Designing an antibody Fv against EthD

How does an antibody grip a surface that is both greasy and charged? This site on the ethyl tert-butyl ether degradation protein EthD from Helotiales mixes nonpolar side chains on strands and helices with acidic and basic ones. A binder has to cover the former without stranding the latter away from water or a partner.

The target, possibly one domain of the protein: MASQEIVVTLLYPATEKFDMNYYLTSHMATVEKQFTPTGLTKWQVVKAAPDTGYSTVCHLWFKSKEAADECFASAGNIMADIPNYTDVKPVTIGGQVVGGN

The starting Fv: VH: QVQLQQSGPEDVKPGASVKISCKASGYSITTSHYTWNWVKQSPGKGLEWLAHIYSGGPTIYNPSLKSRATLTVDKSSSTVYLELRSLTSEDSSVYYCARADNYKLDDALEYWGQGTTVTVSS VL: DIVMTQTPSSLPVSLGDQASISCRSSQSVHMWSPFTDLEWYLQKPGQSPKLLIYKASNRASGVPDRFSGSGSGTDFTLKISRVEAEDLGIYYCFQSSNYPYTFGAGTKLELK

Computed backbone of the complex, before any changes:
């Protein structure tokens, strides 16, 4: 069965200004509450290994491209919260899930 | 005030490489939230975004470069470099560097260099 | 790649006119990104592009308030309420939400 599921991965460039506690307990809580009804199915935050050029990586799974579009179109308050935990804009990479367990 | 000064014009033959510099001056310092961008402008074809590099980290390239480009940053001289290899006549263009401050303006290209003309001819 | 389609390609005006330039994206700029990174640039002959608008509607520093941007998703508009001679040149929209970042083909604002 072909999956419509997609992942958007947010990679935060290395910075000394990343408040992980706020990110996990406040920012991601808001993301989960706001996006889950519209099609976010999973999120995962990874503290990146040293010397990778990144400090934090967030994966967001969505039921479909359309669900992700709808979530992001209403994400103004979520984007406005970024300065509360970091001073960098994440690099975003997205795509269709084509395999997994 | 931030100023971006690019290296001068390049006249090269097909198959050669070129390395263009872009030096930042003013009160700007290297930070993790600056991106250094390169934009190509060909006669009659408008503007094409080529790549950007974060000062301390990753580089993202337009696939149109077909792995022929390398961006590097020299923090000690506040200089960014674009190396473009295996040049053809289609690479004849003006190349601009531009800086964004992701914290303030996201990837908006606030400061631009004066442009570097590259001419590839046999 | 997201294709940015600007209309019109040429916009003849008289000084003092209102001008409106459209930029449409081939898919939502939110497809892979929660950011609304849509910019407008002006390039005058012999000059580098200059940033006018970022995040679709915010004026860059030093940009007169006669410039305004609006839109979201796939449809974006730049308006100039009273065109002045210094406003003539080529206007480009640019999306920086999805790699690769892409420019529109440009709109030439010129005197009738």
């Amino acid at each position: 069965m072909a999956s419509q599921e997609i992942v958007v991965t947010l990679l935060y460039p290395a910075t000394e200004k990343f408040d992980m506690n706020y990110y996990l307990t406040s920012h991601m809580a808001t993301v989960e509450k706001q996006f889950t009804p519209t099609g976010l199915t999973k999120w995962q935050v990874v503290k990146a290994a040293p010397d990778t050029g990144y400090s934090t990586v967030c994966h967001l799974w969505f039921k479909s491209k359309e669900a992700a579009d709808e979530c992001f179109a209403s994400a103004g308050n979520i984007m406005a919260d970024i300065p509360n935990y970091t001073d960098v804009k994440p690099v975003t990479i997205g795509g269709q899930v084509v395999g997994g367990n | 005030q931030v100023q971006l000064q690019q290296s001068g014009p390049e006249d090269v033959k097909p198959g050669a490489s070129v390395k263009i510099s872009c030096k930042a001056s003013g009160y700007s310092i290297t930070t993790s939230h600056y991106t250094w961008n390169w934009v190509k402008q060909s006669p009659g074809k408008g503007l094409e975004w080529l790549a950007h590099i974060y000062s301390g980290g990753p580089t993202i390239y337009n696939p149109s470069l077909k792995s022929r480009a390398t961006l590097t940053v020299d923090k000690s001289s506040s200089t960014v470099y674009l190396e473009l290899r295996s040049l053809t006549s289609e690479d004849s263009s003006v190349y601009y560097c531009a800086r964004a401050d992701n914290y303030k303006l996201d990837d908006a290209l606030e400061y631009w260099g004066q442009g570097t003309t590259v001419t590839v001819s046999s | 790649d997201i294709v940015m389609t600007q209309t019109p390609s040429s916009l003849p005006v008289s000084l003092g006119d209102q001008a409106s330039i459209s930029c449409r994206s081939s898919q939502s700029v939110h497809m892979w990104s929660p950011f609304t990174d849509l910019e407008w640039y002006l390039q005058k002959p012999g000059q580098s592009p200059k940033l006018l608008i970022y995040k679709a509607s915010n004026r860059a520093s030093g940009v007169p308030d006669r410039f305004s941007g609006s839109g979201s998703g796939t449809d974006f508009t730049l308006k100039i309420s009273r065109v002045e001679a210094e406003d003539l040149g080529i206007y480009y929209c640019f999306q920086s939400s999805n790699y690769p970042y892409t420019f529109g083909a440009g709109t030439k604002l010129e005197l009738k």

All structures and outcomes here are computed, so every verdict on binding is a prediction from a modelled interface and not a measurement. H: and L: mark the binder's heavy and light chains, each numbered sequentially rather than by an antibody scheme; unprefixed residues belong to the target. Each round edits the template, the best design so far.

Round 1. Q: Is predicted binding better after H:Tyr103 to Phe, L:Ser28 to Thr and L:Phe35 to Leu, or not? A: Not. It's worse, and the model cannot place the variant reliably. In the template, H:Tyr103 rests on Asp87, L:Phe35 lies against Met79, Ile82, Lys89 and Pro90, and L:Ser28 has no lasting contact. Losing a hydroxyl beside an acid or a ring from a nonpolar patch could each hurt.

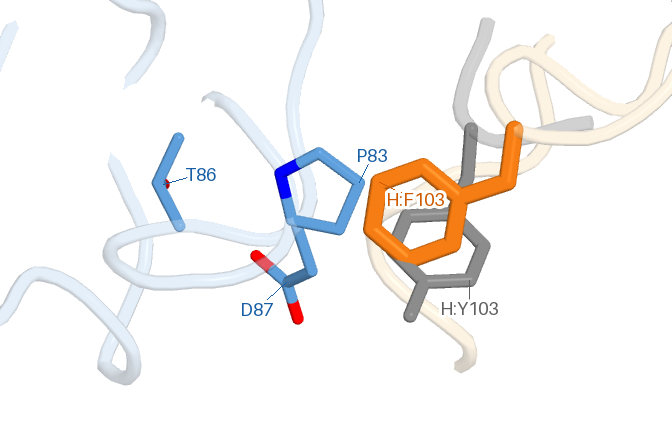
H:Tyr103 to Phe near Pro83, Thr86 and Asp87, with the old side chain gray, the new one orange and target residues blue. Dashes in these pictures mark polar contacts in a single prediction; the discussion ignores those that don't recur across predictions.

Round 2. Q: With H:Tyr54 to Ile, H:Asn102 to Tyr and L:Ser33 to Trp, is the variant predicted to bind more tightly or more loosely than the template? A: Far more loosely, with no dependable pose. H:Tyr54 normally covers Pro13 and hydrogen-bonds to the Lys89 backbone, a bond the Ile side chain cannot make. H:Asn102 touches Lys89, and L:Ser33 grazes Phe72 and Thr92; large rings may crowd both spots. We cannot separate these effects.

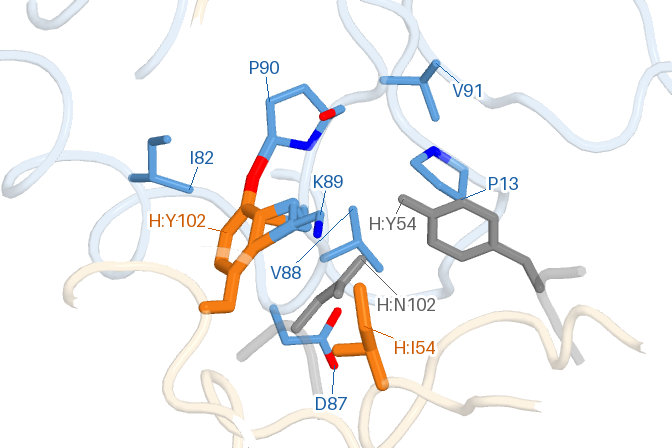
H:Asn102 to Tyr and H:Tyr54 to Ile, with Pro13, Asp87, Lys89 and Val91.

Round 3. Q: How does predicted binding shift, if at all, with H:Asn102 to Gln? A: It shifts upward. Asn only leans on Lys89, whereas Gln keeps that contact and adds a hydrogen bond to its backbone. The extra methylene probably brings the amide within comfortable reach. H:Gln102 enters the template.

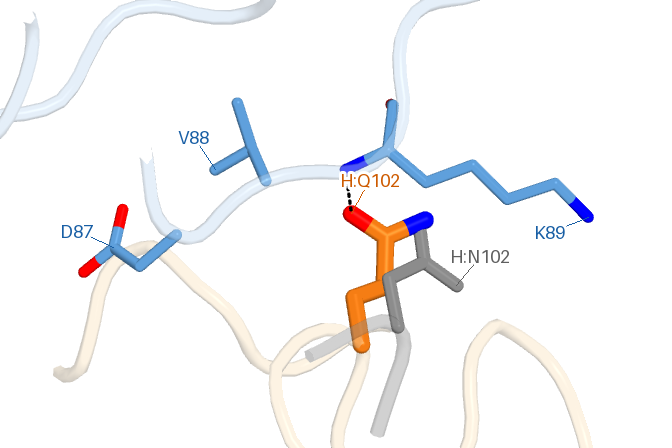
H:Asn102 to Gln beside Asp87, Val88 and Lys89.

Round 4. Q: Is combining H:Tyr54 to Trp, H:Pro58 to Leu and L:His30 to Asn harmful or helpful? A: Very harmful, the model suggests, and no clear binding arrangement emerges. The template's H:Tyr54 meets Pro13, Val91 and the Lys89 backbone; H:Pro58 meets Pro13, Gly53 and Tyr54; L:His30 meets Phe72 and Ala73. The broader Trp ring may fit badly, but any of these edits could be responsible.

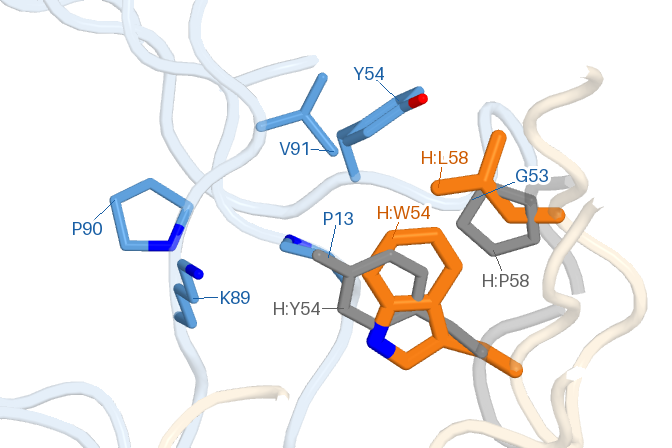
H:Tyr54 to Trp and H:Pro58 to Leu, overlaid on the template's pose near Pro13, Tyr54 and Val91.

Round 5. Q: Does L:Ser33 to Tyr improve predicted binding, or not? A: Not. It's much worse, and the placement becomes uncertain. Ser only brushes Phe72 and Thr92, but a light touch need not mean spare room. Its neighbors L:Trp32 and L:Pro34 both press on the target, so a ring between them may dislodge the loop.

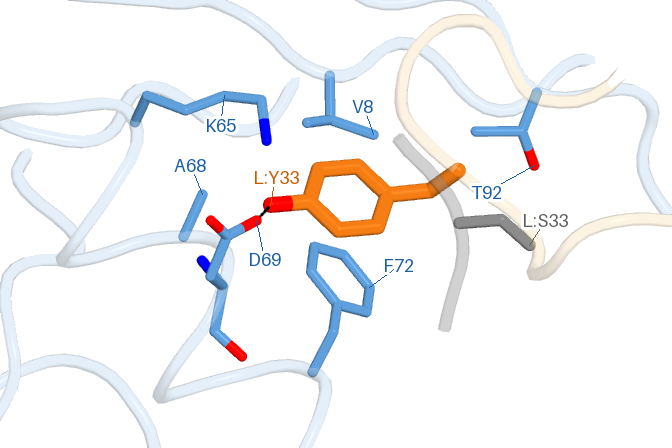
L:Ser33 to Tyr among Lys65, Asp69, Phe72 and Thr92.

Round 6. Q: Is the L:Phe35 to Val variant expected to be a tighter or a looser binder? A: Much looser, without a trustworthy pose. Phe spans Met79, Ile82, Lys89 and Pro90. Val is nonpolar too, but probably too short to cover that patch, a reading that also fits the Leu of round 1.

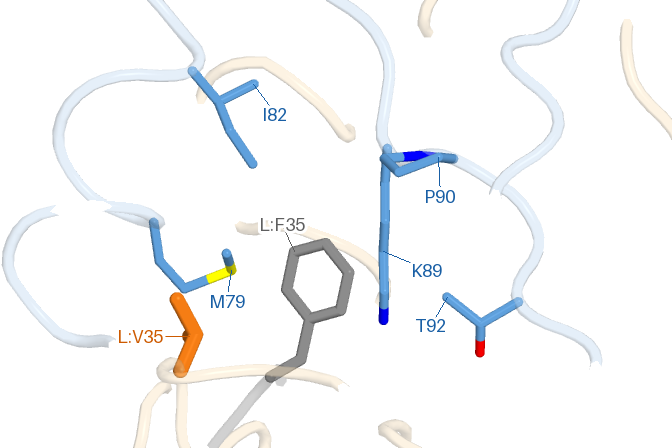
L:Phe35 to Val, overlaid on the template's pose beside Met79, Ile82, Lys89 and Pro90.

Round 7. Q: Which way does modelled binding move with H:Asp107 to Tyr? A: Sharply downward. Asp forms a salt bridge with Lys89, while Tyr hardly reaches Lys89 or Pro90. H:Tyr54 also loses its hydrogen bond, and H:His33 leaves Asp87. New hydrogen bonds from H:Ser32 to Asp87 and from H:Tyr103 to the Thr86 and Asp87 backbone apparently cannot repay the lost charge pair.

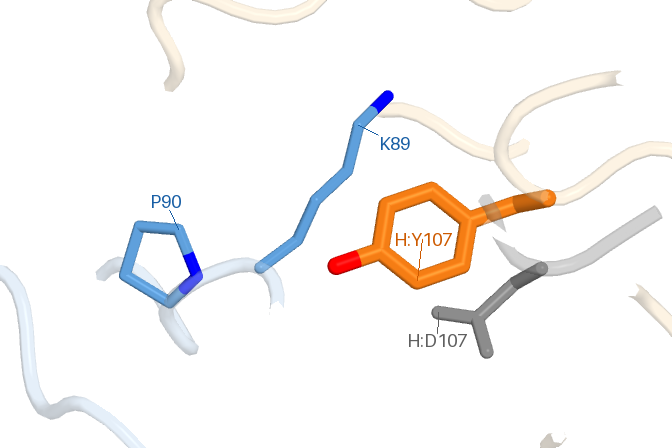
H:Asp107 to Tyr next to Lys89 and Pro90.

Round 8. Q: Do H:Pro58 to Tyr and L:Trp32 to Tyr hurt or help? A: They hurt greatly in the prediction, which settles on no reliable complex. L:Trp32 ordinarily lies across Ile6, Lys65, Gly94 and Gly95. Glycines leave a strand exposed to a broad, flat ring, and Tyr would cover less of it. A ring replacing H:Pro58 might also crowd Pro13, Gly53 and Tyr54.

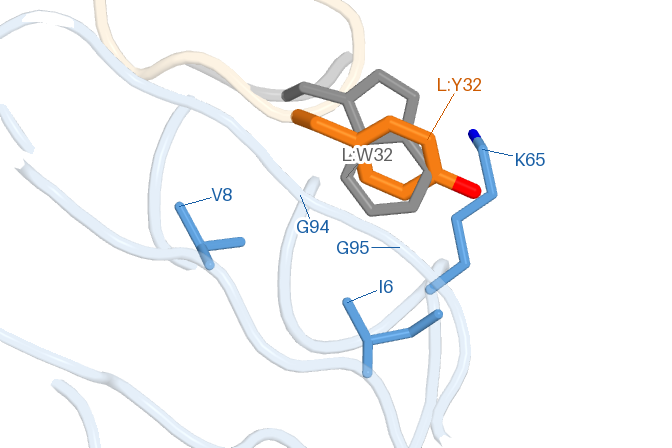
L:Trp32 to Tyr by Ile6, Lys65, Gly94 and Gly95.

Round 9. Q: Is computed binding better after H:Ser32 to Phe, H:Tyr54 to Phe and L:Asp37 to Thr, or not? A: Not. It's far worse, and the pose is in doubt. Each edit removes a polar group in use: H:Ser32 hydrogen-bonds to Thr15, H:Tyr54 to the Lys89 backbone, and L:Asp37 pairs with the Lys89 charge. Which loss matters most remains open.

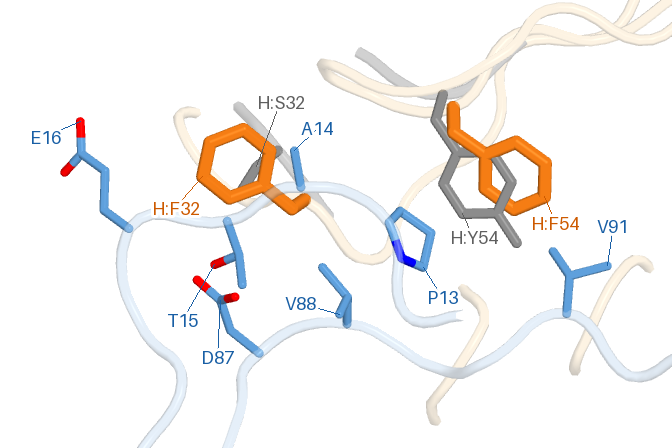
H:Ser32 to Phe and H:Tyr54 to Phe, with Pro13, Thr15, Asp87 and Val91.

Round 10. Q: Does L:Ser33 to Ile tighten or loosen predicted binding? A: It loosens it greatly, leaving no convincing placement. Ile might seem a natural partner for Phe72, which Ser just skims, yet it fares like Tyr. The likely limit is size or loop shape.

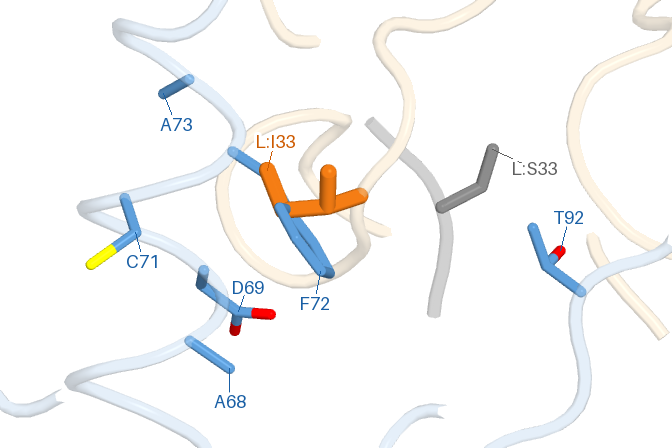
L:Ser33 to Ile, overlaid on the template's pose near Asp69, Phe72 and Thr92.

Round 11. Q: How does expected binding shift with H:Asp106 to Glu and L:Tyr101 to Arg? A: It shifts downward. Both original residues sit at the fringe of Lys89. Glu stays there, but Arg brings a positive charge close to the lysine, making repulsion the likelier cause. A backbone hydrogen bond from L:Ser96 to Lys89 also disappears, as does the L:Trp32 contact with Lys65.

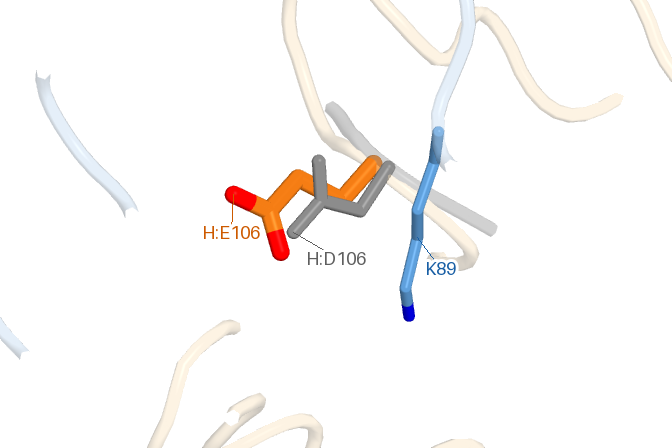
H:Asp106 to Glu near Lys89.

Round 12. Q: Is pairing H:Pro58 to Leu with L:Met31 to Glu harmful or helpful? A: Helpful, by the model's account. Met merely rests against Lys65; Glu does so too and adds a salt bridge, a plausible source of the gain, though neither edit is tested alone. Leu keeps Pro13 and Tyr54 but leaves Gly53. The design improves even though H:Tyr54 loses its hydrogen bond and both it and H:Ile60 draw back from Val91. Both edits join the template.

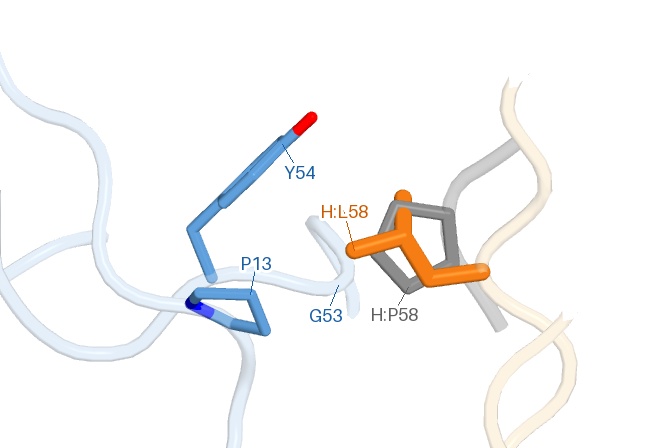
H:Pro58 to Leu against Pro13, Gly53 and Tyr54.

Round 13. Q: Does H:Gln102 to Asp make predicted binding better, or not? A: Not. It's far worse. Asp keeps the Lys89 contact and backbone hydrogen bond but loses Val88, which Gln now touches, and H:Asp106 slips off Lys89. These changes seem small for such a drop. Perhaps another acid is unwelcome near Asp87 and the binder's own carboxylates.

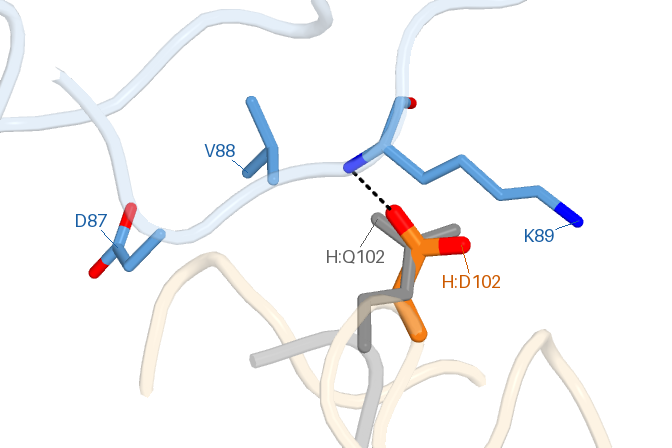
H:Gln102 to Asp beside Asp87, Val88 and Lys89.

Round 14. Q: Do H:Leu58 to Phe, H:Ile60 to Leu and L:Tyr101 to Ala give a tighter or a looser modelled binder? A: A far looser one, with no settled pose. H:Leu58 sits on Pro13 and Tyr54, while H:Ile60 and L:Tyr101 only graze Val91 and Lys89, respectively. As in round 8, a ring at H:58 may be too bulky, though removing the L:Tyr101 ring could also unsettle the binder's loops.

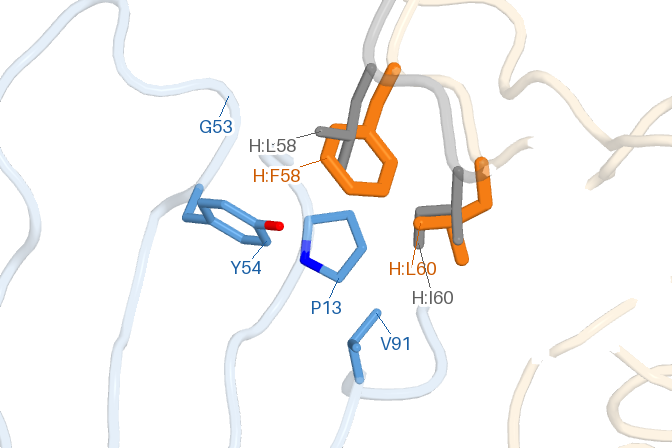
H:Leu58 to Phe and H:Ile60 to Leu, with Pro13, Gly53, Tyr54 and Val91.

Round 15. Q: Where does predicted binding go with H:Tyr54 to Trp, L:Ser33 to Asn and L:Asn58 to Thr? A: Steeply downward, and the model finds no secure fit. L:Asn58 has no persistent target contact. Suspicion falls instead on Trp, which may not fit where H:Tyr54 meets Pro13, and on Asn, which enlarges L:Ser33 beside Phe72 and Thr92.

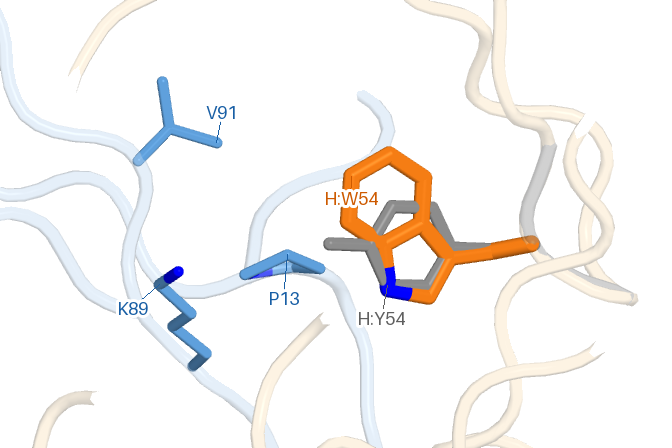
H:Tyr54 to Trp, overlaid on the template's pose near Pro13, Lys89 and Val91.

Round 16. Q: Are H:Thr31 to Ala and H:Tyr54 to Trp harmful or helpful together? A: Very harmful, the prediction says, and the pose is again unreliable. H:Thr31 does not regularly touch the target, whereas H:Tyr54 lies on Pro13. Every variant carrying this Trp fares badly, so a poor fit is the simplest inference, although it never appears alone.

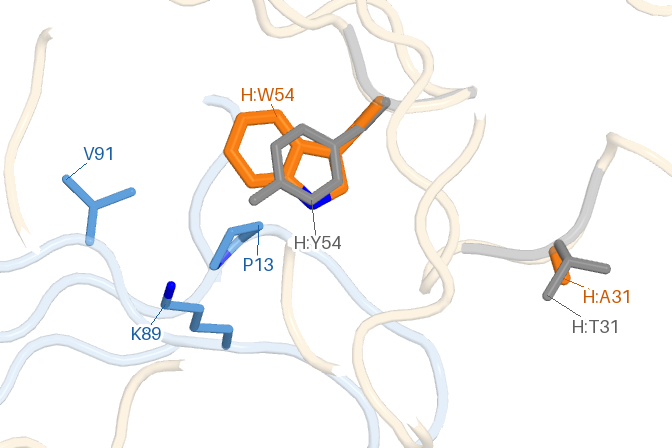
H:Tyr54 to Trp and H:Thr31 to Ala, overlaid on the template's pose by Pro13, Lys89 and Val91.

Round 17. Q: Is predicted binding better after H:Asp106 to Thr, H:Glu110 to Asp and L:His30 to Asn, or not? A: Better, yes. Yet Thr touches Lys89 less than Asp does, neither acid at H:110 engages the target, and Asn gives up the histidine's hold on Phe72 and Ala73. Elsewhere, H:Leu105 gains Ile82, H:Leu58 gains Gly53, H:Ser32 trades Thr15 for a hydrogen bond to Asp87, and H:Gln102 packs less against Lys89. The loops may seat better, but the contacts single out no edit. All three are kept.

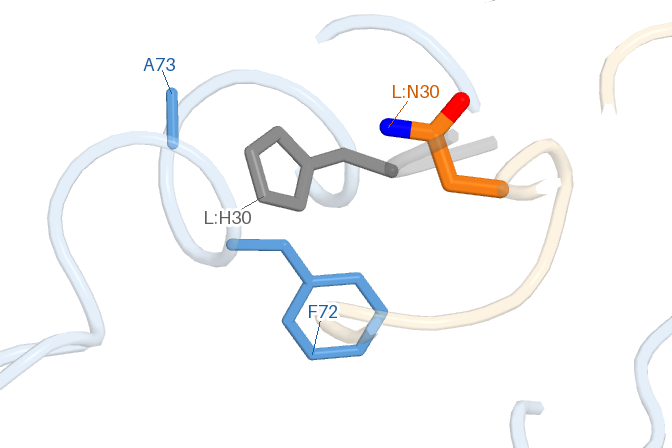
L:His30 to Asn near Phe72 and Ala73.

The overall best is the round 17 design, carrying H:Leu58, H:Gln102, H:Thr106, H:Asp110, L:Asn30 and L:Glu31. It is predicted to bind far better than the start, with a confidently modelled interface.

Its sequence: VH: QVQLQQSGPEDVKPGASVKISCKASGYSITTSHYTWNWVKQSPGKGLEWLAHIYSGGLTIYNPSLKSRATLTVDKSSSTVYLELRSLTSEDSSVYYCARADQYKLTDALDYWGQGTTVTVSS VL: DIVMTQTPSSLPVSLGDQASISCRSSQSVNEWSPFTDLEWYLQKPGQSPKLLIYKASNRASGVPDRFSGSGSGTDFTLKISRVEAEDLGIYYCFQSSNYPYTFGAGTKLELK

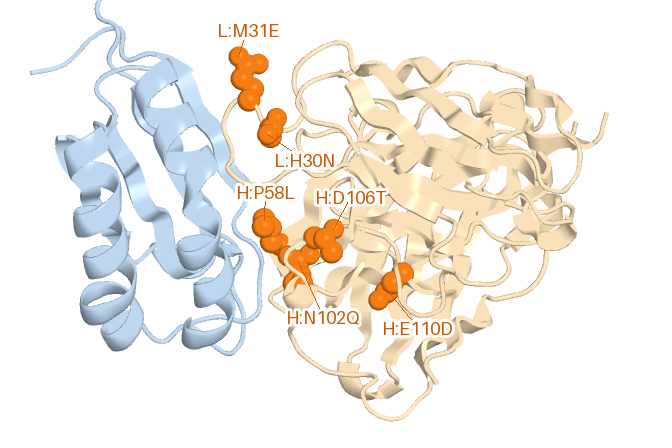
The final complex, with the target pale blue, the binder pale orange and side chains that differ from the start as orange spheres.

So what does this target want? The predictions favor a binder built around Lys89, with acids at H:107 and L:37 for its charge and a long, neutral Gln at H:102 for its backbone. Asp87 is met by H:Ser32, H:His33 and H:Tyr103. They also favor Glu at L:31 beside Lys65, although the final model shows a backbone hydrogen bond there in place of the salt bridge.

For the nonpolar surface, they favor L:Trp32 over Ile6, Gly94 and Gly95, L:Pro34 on Phe72 and Met79, and L:Phe35 on Met79 and Pro90, with H:Leu105 on Ile82 and L:Tyr99 on Val91. Pro13 is well served by H:Tyr54 and H:Leu58.

The clearest predicted hazards, each tested alone, are enlarging L:Ser33, shrinking L:Phe35, trading H:Asp107 for a ring and putting Asp at H:102. Combined edits also argue, less firmly, against replacing H:Tyr54 or L:Trp32, placing an aromatic ring at H:58, or bringing positive charge near Lys89.